Researcher: The site on this SUI1 homolog, a translation factor from Thermococcus sp. Bubb.Bath, is largely helical and mixes leucines with acidic and basic side chains. How does an antibody Fv cover the greasy parts while satisfying the charges?

The target is: MPRIVNPLDEMLFKEVLKEQQRIRVYVERARYGKLKTIIEGIDDKEFDLDDIAKKLKAKLACGGTVKKGRIELQGDHRDRIKTLLGGLGFSEELIEVE

The starting Fv is: VH: EVQLVESGGGLVQPGGSLRLSCATSGFTFSDYTMSWVRQPPGKALEWLGFIRPKKKGETTEYSASVKGRFSISRDNSQSILYLQMNTLRAEDSATYYCARIDDISNEMDYWGQGTSVTVSS VL: DIVMTQSPSSLAVSAGEKVTMSCKSSQSRLEGVNLTGYLAWYQQKPGQSPKLLIYWALIQQSGVPDRFTGSGSGTDFTLTINGVQAEDLAVYYCKQNFIGHTFGGGTKLELK

Predicted starting complex, target first:
């Protein structure tokens, strides 16, 4: 892609890039037998993972953090996460929930 | 409970000026982006502009239809939003609403009841 | 500078029916752009202020009845009312917030 030199064209390009992100969603065990939901595959050089996590945490009413290019959410949110990520503009067809 | 109450509407001649106020309560006003929207009688809603919260520098953005003629400001100490309307035209006749923009959704989650502005020749 | 076109401009249905209405932007500059994260639906009942129904194209605002659902992606979106009730008499507006804010022209829902 050519270098983007104005803010509007950069905004348009970034939204097109969202559709191309290949995302994996799965759970890991946390302390005391609790689960956390892991979201990985979003390019953290192109997208603000902290902002995405903020929006997901608010809607899911859960805690969470961003570590090493991954979004970690307290609890098992596999039943809602694809719809929420779709609502943020990511392609549901490229989201694999395991 | 969140409340927004517009005031200052009325009858004004073409070319005149009018300042609308939006008194707010029930939330920390200085933390929110606030917006003005108008609706001519029987017509669609039209966004006019917004003003960002204090922590984002209270910067403003306007629709092309009013840029240069309308100005949005806020008084965070009194929790009041303002719309200064200059060089009014007949097509500015409408009900004017203030709205709060939610930071998560970036949508207008609370609206006032509106104040009527009539620009008559 | 984004234009959102709603259709139909009005429709009449019987209570209990399923209703769909459309909101689109067909500007070539938006080709490949997904507006889902910036698309909302508002309800305005006669004599009342607008009320937010759906944000991010798909997500119900708190307190909105389950019969209201949003769908679509890219630049083509749909609001569906599953089992219309008498209190749903209103004009429905879509709105984008990607570049500024732009409302559609509205769809007026009437009950037979």
């Amino acid at each position: 892609m050519p270098r983007i030199v104005n803010p509007l064209d950069e905004m348009l390009f970034k939204e097109v890039l969202k559709e191309q992100q290949r995302i994996r969603v799965y759970v890991e065990r946390a302390r005391y037998g609790k689960l956390k939901t892991i979201i990985e595959g979003i390019d953290d050089k192109e997208f603000d993972l902290d902002d995405i996590a903020k929006k997901l945490k608010a809607k899911l009413a859960c805690g969470g953090t961003v570590k090493k290019g991954r979004i970690e959410l307290q609890g098992d949110h596999r039943d809602r996460i694809k719809t929420l990520l779709g609502g943020l503009g990511f392609s549901e067809e490229l989201i694999e929930v395991e | 409970e969140v409340q927004l109450v517009e005031s200052g509407g009325g009858l004004v001649q073409p070319g005149g000026s009018l300042r609308l106020s939006c008194a707010t309560s029930g939330f920390t006003f200085s933390d929110y982006t606030m917006s003005w929207v108008r609706q001519p009688p029987g017509k669609a809603l039209e966004w006019l502009g917004f003003i960002r919260p204090k922590k984002k520098g209270e910067t403003t953005e306007y629709s092309a239809s009013v840029k240069g003629r309308f100005s949005i400001s806020r008084d965070n100490s009194q929790s009041i939003l303002y719309l200064q309307m200059n060089t009014l035209r007949a097509e500015d006749s409408a009900t004017y609403y203030c709205a709060r923009i939610d930071d998560i959704s970036n949508e207008m989650d609370y609206w006032g009841q509106g104040t009527s502005v009539t620009v008559s020749s | 500078d984004i234009v959102m076109t709603q259709s139909p401009s009005s429709l009449a249905v019987s209570a209990g029916e399923k209703v769909t209405m459309s909101c689109k932007s067909s500007q070539s500059r938006l080709e490949g752009v997904n507006l889902t994260g910036y698309l909302a639906w508002y309800q305005q009942k006669p004599g009342q202020s607008p009320k937010l129904l759906i944000y991010w194209a798909l997500i119900q605002q708190s307190g909105v009845p389950d019969r209201f659902t949003g769908s679509g992606s890219g630049t083509d979106f749909t609001l569906t009312i599953n089992g219309v009730q008498a209190e749903d008499l209103a004009v429905y507006y879509c709105k984008q917030n990607f570049i500024g804010h732009t409302f559609g022209g509205g769809t007026k829902l009437e009950l037979k």

Modeller: Nothing here has been made or assayed, so all structures and outcomes are predictions. Numbering is sequential along each chain. Binder residues are marked heavy or light, and unmarked ones are the target's. The baseline is the best design so far.

Researcher: Heavy Ile104 rests on Lys54, Lys55 and Ala58, light Asn34 hydrogen-bonds to Glu19 and the Gly89 backbone, and light Leu58 touches Gly87. True or false: heavy Ile104Val + light Asn34Val + light Leu58Ile would outperform the start?

Modeller: False, it is predicted to do far worse. No reliable pose emerges, and the blame cannot be divided among the edits.

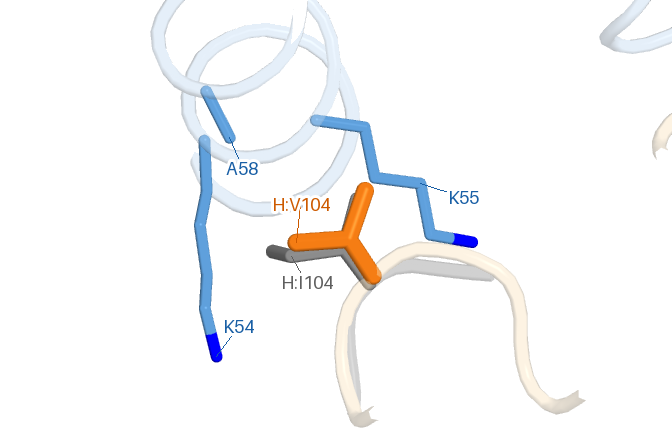
Heavy Ile104Val beside Lys54, Lys55 and Ala58, with the old side chain gray, the new orange and the target blue. The close-ups each come from a single predicted structure, whose polar contacts are dashed; the description keeps to bonds found in a majority of the models.

Researcher: Would light Leu58Lys, at that Gly87 contact, strengthen the grip?

Modeller: Yes, the predicted grip strengthens, making this the baseline. The lysine lies against Thr83 and forms a salt bridge with Glu92, apparently reaching a charge that leucine cannot use.

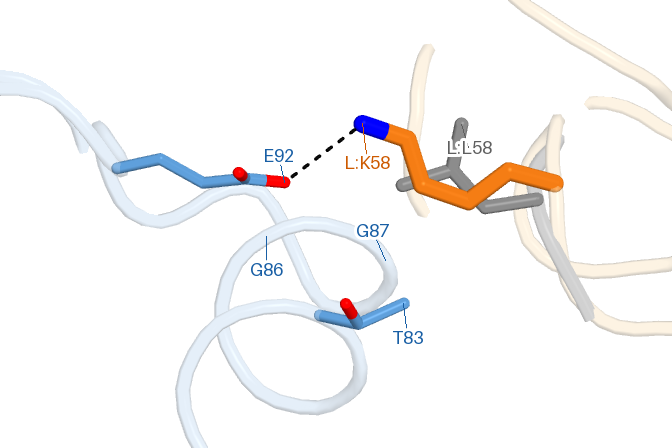
Light Leu58Lys with Thr83, Gly86, Gly87 and Glu92.

Researcher: Light Tyr38 leans on Glu15 and hydrogen-bonds to it. What does Tyr38Gln do to the complex?

Modeller: It weakens it, in the prediction. Glutamine only grazes Glu15 and Lys18, and light Lys58 leaves Thr83. Losing the ring and its hydrogen bond probably costs most.

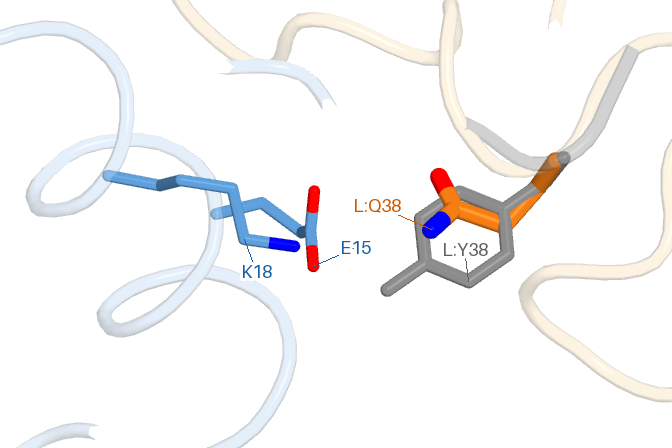
Light Tyr38Gln with Glu15 and Lys18.

Researcher: Light Asn34 both touches Glu19 and hydrogen-bonds to it. Would Asn34Gln compromise the hold?

Modeller: Yes, the modelled hold loosens. Glutamine still touches Glu19 but loses the bond, perhaps because the extra carbon misplaces its amide.

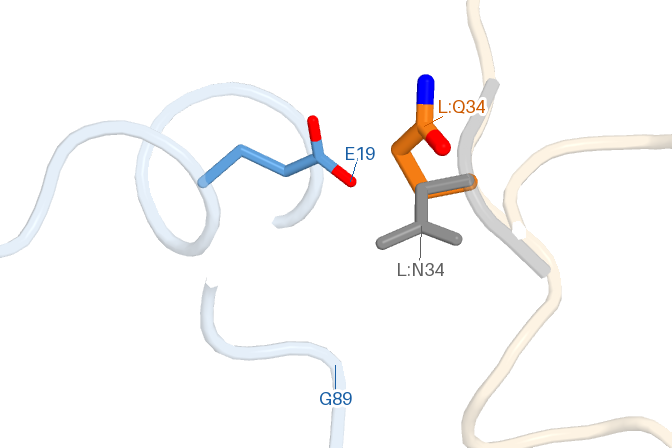
Light Asn34Gln with Glu19 and Gly89.

Researcher: Light Arg29 pairs with Asp9 and, like light Ile99, touches Leu8. Heavy Ile104 still sits on Lys54, Lys55 and Ala58. Is it correct that heavy Ile104Leu + light Arg29Gly + light Ile99Met outperforms the baseline?

Modeller: Incorrect; it is predicted to fall far short. Its placement is uncertain. Removing the salt bridge is one suspect, but this trial cannot isolate it.

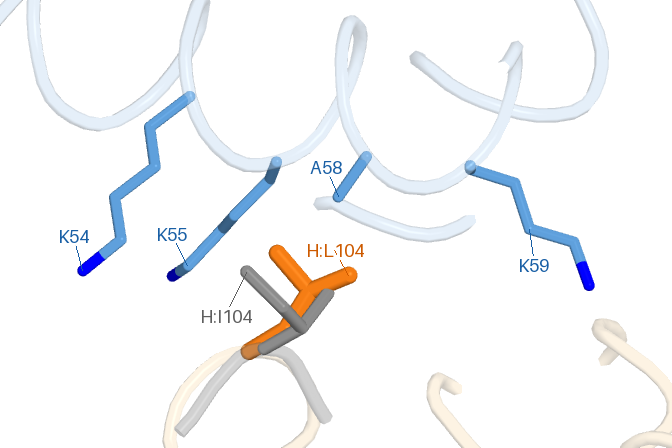
Heavy Ile104Leu, laid onto the earlier pose, with Lys54, Lys55, Ala58 and Lys59.

Researcher: Light Trp56 covers Lys55, Gly87 and Leu88. Is Trp56Glu better, worse or a tie?

Modeller: Far worse, as computed. Glutamate keeps Gly87 and gains a salt bridge to Lys59, but the pose shifts and light Thr36 loses Gly87. An ion pair seems a poor replacement for the broad indole surface.

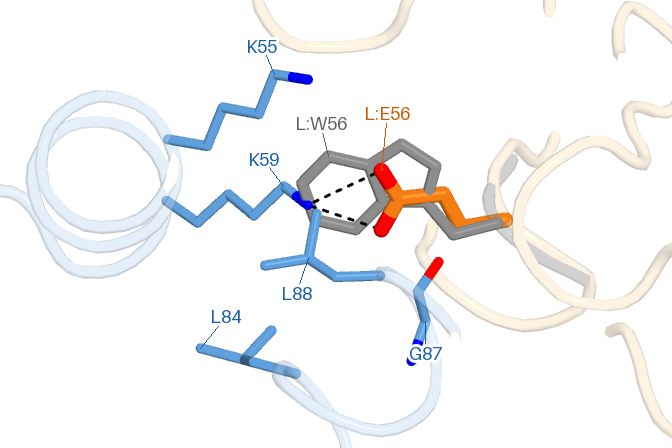
Light Trp56Glu with Lys55, Lys59, Leu84, Gly87 and Leu88.

Researcher: Light Ile59 nestles against Lys59 and Leu84. True or false: light Ile59Leu would outperform the baseline?

Modeller: False, it is expected to underperform. Leucine makes no lasting contact, and light Lys58 leaves Thr83. These side chains are isomers, so the branch position probably matters.

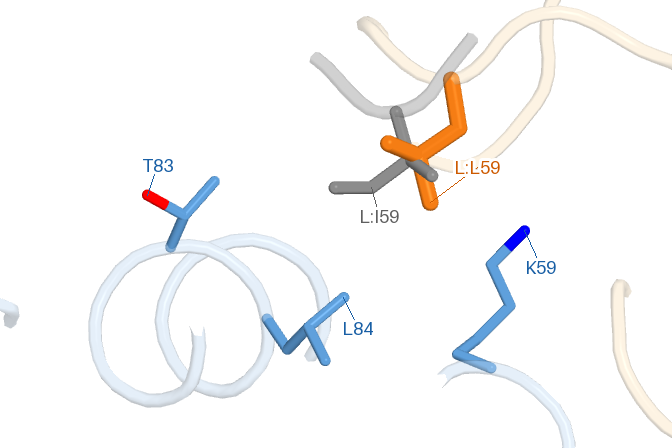
Light Ile59Leu with Lys59, Thr83 and Leu84.

Researcher: Would light Tyr38His, replacing the tyrosine bonded to Glu15, strengthen the grip?

Modeller: Yes, predicted binding strengthens, and this edit joins the baseline. Histidine keeps both the bond and the packing, though light Lys58 slips off Thr83 here too. A compact ring with a donor may suit Glu15, but the contacts alone don't explain the gain.

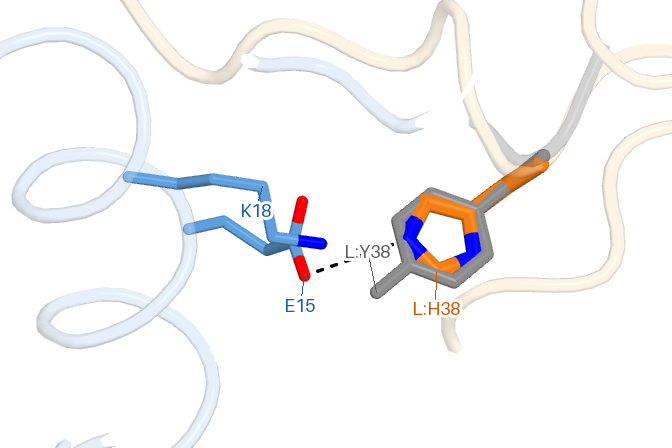
Light Tyr38His with Glu15 and Lys18.

Researcher: Light Ile99 touches Leu8. What does Ile99Glu do to the complex?

Modeller: It greatly weakens the modelled complex. Glutamate still reaches Leu8, but light Arg29 loses its bridge to Asp9. The new acid may repel Asp9 or compete for the arginine.

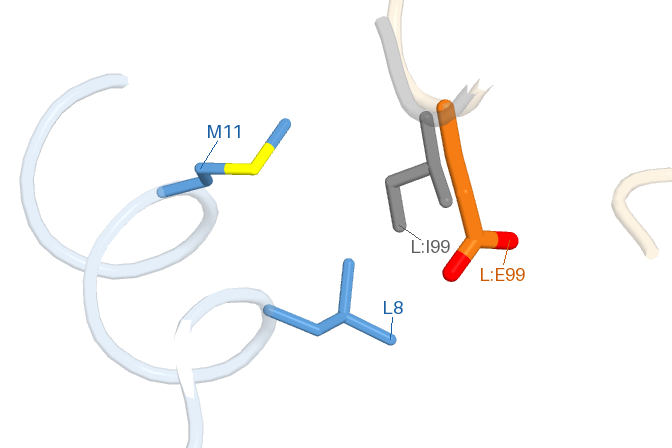
Light Ile99Glu with Leu8 and Met11.

Researcher: Light Gly37 only brushes Gly87, Leu88 and Gly89, while light Ala57 and Gln61 make no stable contact. Would light Gly37Ser + Ala57Gly + Gln61Glu compromise the hold?

Modeller: Unlikely; the predicted hold tightens, and all three enter the baseline. Light Ser37 bonds backbone to backbone with Gly87 and meets Leu88, while light Lys58 gains Thr83 and Gly86. The other two edited residues stay off the target. Serine may steady the loop, but no edit can take sole credit.

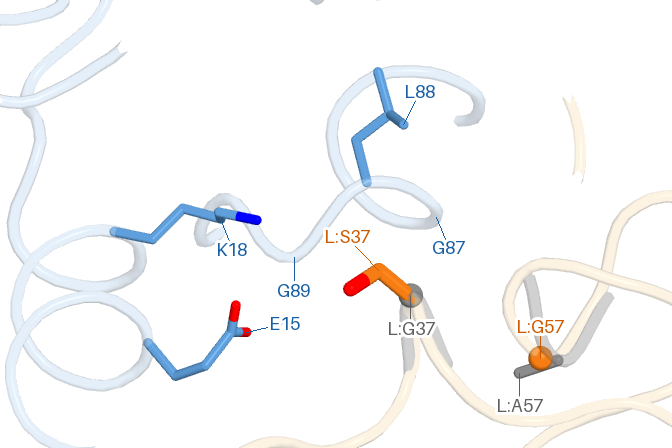
Light Gly37Ser + Ala57Gly with Glu15, Lys18, Gly87, Leu88 and Gly89.

Researcher: Given those Gly87 and Leu88 contacts, is it correct that light Ser37Asn outperforms the baseline?

Modeller: Incorrect; predicted performance is on par, so serine stays. Asparagine also bonds to the Gly87 backbone and touches Leu88, and light His38 gains packing against Glu15. Either small polar residue seems to serve.

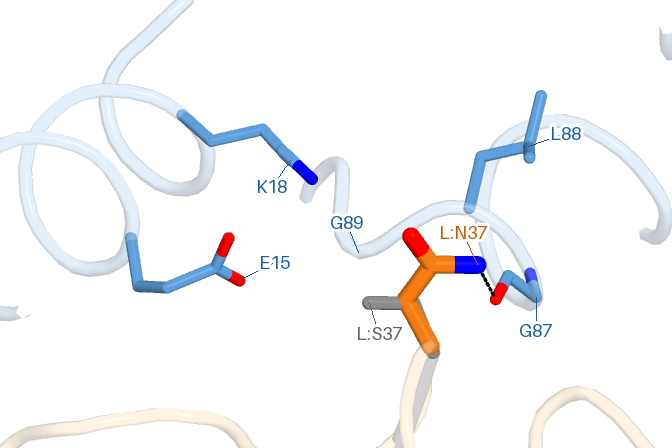
Light Ser37Asn with Glu15, Lys18, Gly87, Leu88 and Gly89.

Researcher: Light Arg29 lies along Leu8 and pairs with Asp9. Is Arg29Leu better, worse or a tie?

Modeller: Far worse, by prediction. The binder takes a different pose, with the leucine making no lasting contact. The arginine probably anchors this end through both reach and charge.

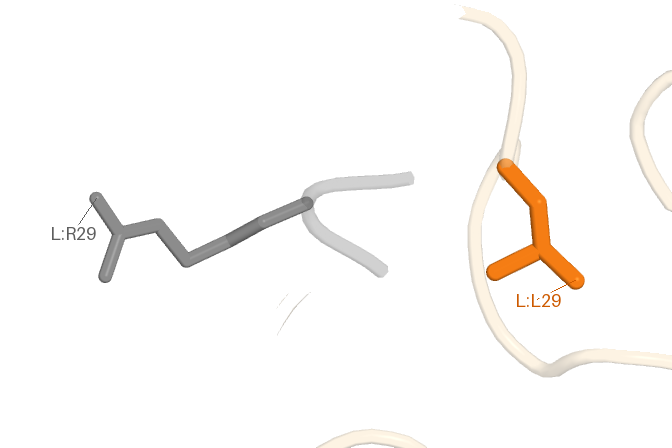
Light Arg29Leu, with the old binder laid onto the new pose and no target residue near enough to draw.

Researcher: Take light Arg29 at Leu8 and Asp9, light Ser37 at Gly87 and Leu88, and light Trp56 over Lys55, Gly87 and Leu88. True or false: light Arg29His + Ser37Asn + Trp56Ile would outperform the baseline?

Modeller: False, it is predicted to trail far behind. The binder finds no dependable placement. Asparagine is tolerated alone, so suspicion falls on losing the arginine and tryptophan.

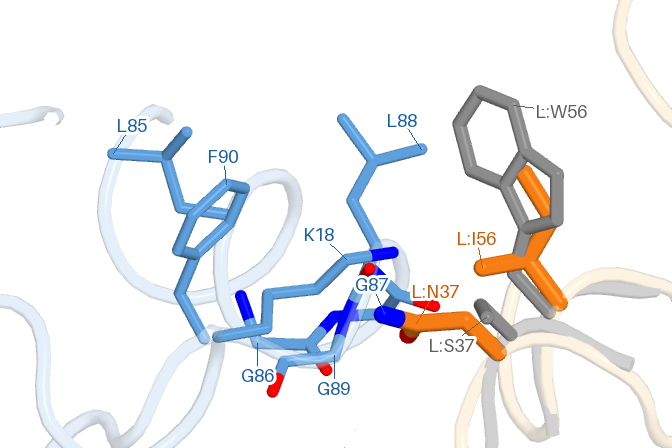
Light Ser37Asn + Trp56Ile, laid onto the earlier pose, with Lys18 and the stretch from Leu85 to Phe90.

Researcher: Light Gly32 skims Val16 and Glu19, light Thr36 touches Gly87, and light Ile59 touches Lys59. Would light Gly32Thr + Thr36Ile + Ile59Thr strengthen the grip?

Modeller: No, the computed grip is far weaker. With the pose unresolved, there are no trustworthy contacts to explain why.

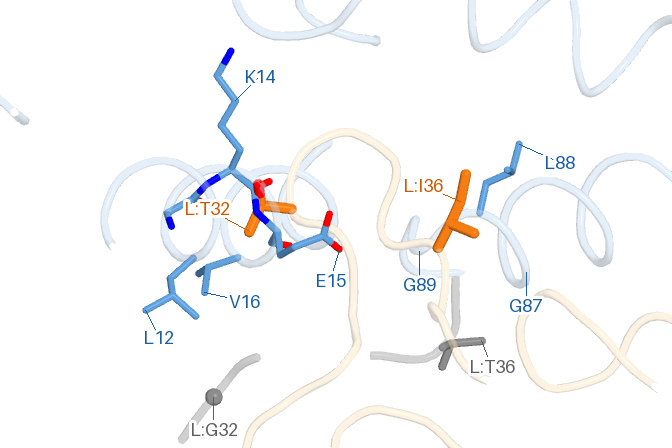
Light Gly32Thr + Thr36Ile, laid onto the earlier pose, with Leu12 to Val16 and Gly87 to Gly89.

Researcher: What does light Gly32Glu, at that faint contact with Val16 and Glu19, do to the complex?

Modeller: It is predicted to weaken it. Glutamate hardly engages either residue, while light Leu30 gains Leu12 and light Arg29 loses Leu8. The loop may need glycine's flexibility, or Glu19 may repel the acid.

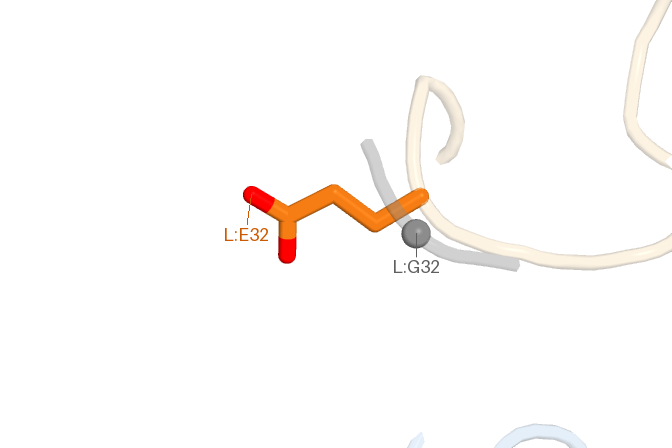
Light Gly32Glu, with no target residue near enough to draw.

Researcher: Heavy Asp103 pairs with Lys54, heavy Ile104 rests on Lys54, Lys55 and Ala58, and light Asn34 bonds to Glu19. Would heavy Asp103Gly + heavy Ile104Leu + light Asn34Ala compromise the hold?

Modeller: Yes, severely, in the prediction. Both heavy residues lose Lys54, though the alanine bonds to Glu19 through its backbone. Light Leu30 gains Leu12, but light Thr36 and Ser37 lose Gly87. The damage may well be shared.

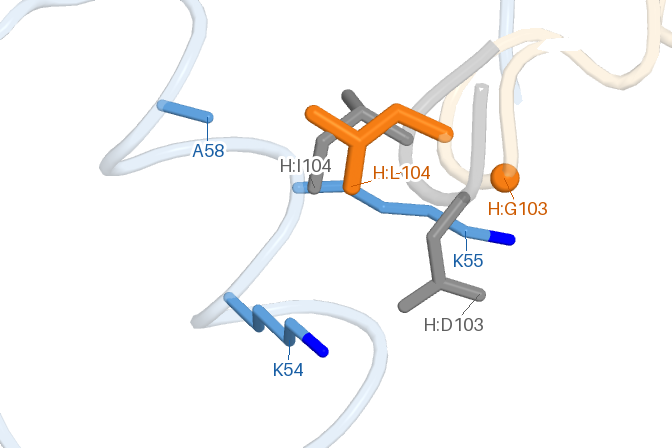
Heavy Asp103Gly + Ile104Leu with Lys54, Lys55 and Ala58.

Researcher: Which design comes out best?

Modeller: The one carrying light Gly37Ser + Tyr38His + Ala57Gly + Leu58Lys + Gln61Glu. It has a confidently modelled interface and is predicted to bind far better than the start.

Its sequence is: VH: EVQLVESGGGLVQPGGSLRLSCATSGFTFSDYTMSWVRQPPGKALEWLGFIRPKKKGETTEYSASVKGRFSISRDNSQSILYLQMNTLRAEDSATYYCARIDDISNEMDYWGQGTSVTVSS VL: DIVMTQSPSSLAVSAGEKVTMSCKSSQSRLEGVNLTSHLAWYQQKPGQSPKLLIYWGKIQESGVPDRFTGSGSGTDFTLTINGVQAEDLAVYYCKQNFIGHTFGGGTKLELK

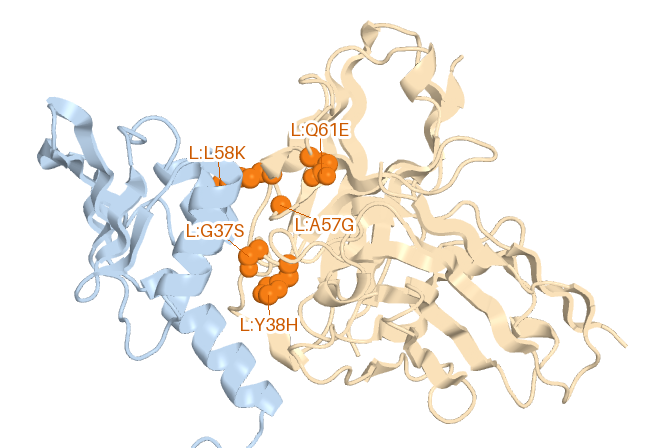
The final complex, with the target pale blue, the binder pale orange and side chains differing from the start as orange spheres.

Researcher: What does this target want from a binder?

Modeller: The predictions favor nonpolar cover alongside well-placed polar partners, mostly from the light chain. There, Trp56 supplies a broad ring over the target's Gly87 and Leu88, and the isoleucines at 59 and 99 supply nonpolar packing. Light Arg29 and Lys58 offer long cations to Asp9 and Glu92. Light His38 gives Glu15 a ring with a donor, light Asn34 gives Glu19 a short amide, and light position 37 accepts serine or asparagine.

Heavy Asp103 and Ile104 meet Lys54, and light Phe98 covers Met11, Leu12 and Glu15, though no trial isolates their roles. The predictions argue against glutamate at light 32, 56 or 99, against removing light Arg29, and against assuming that a near relative, such as leucine for isoleucine or glutamine for asparagine, keeps the fit.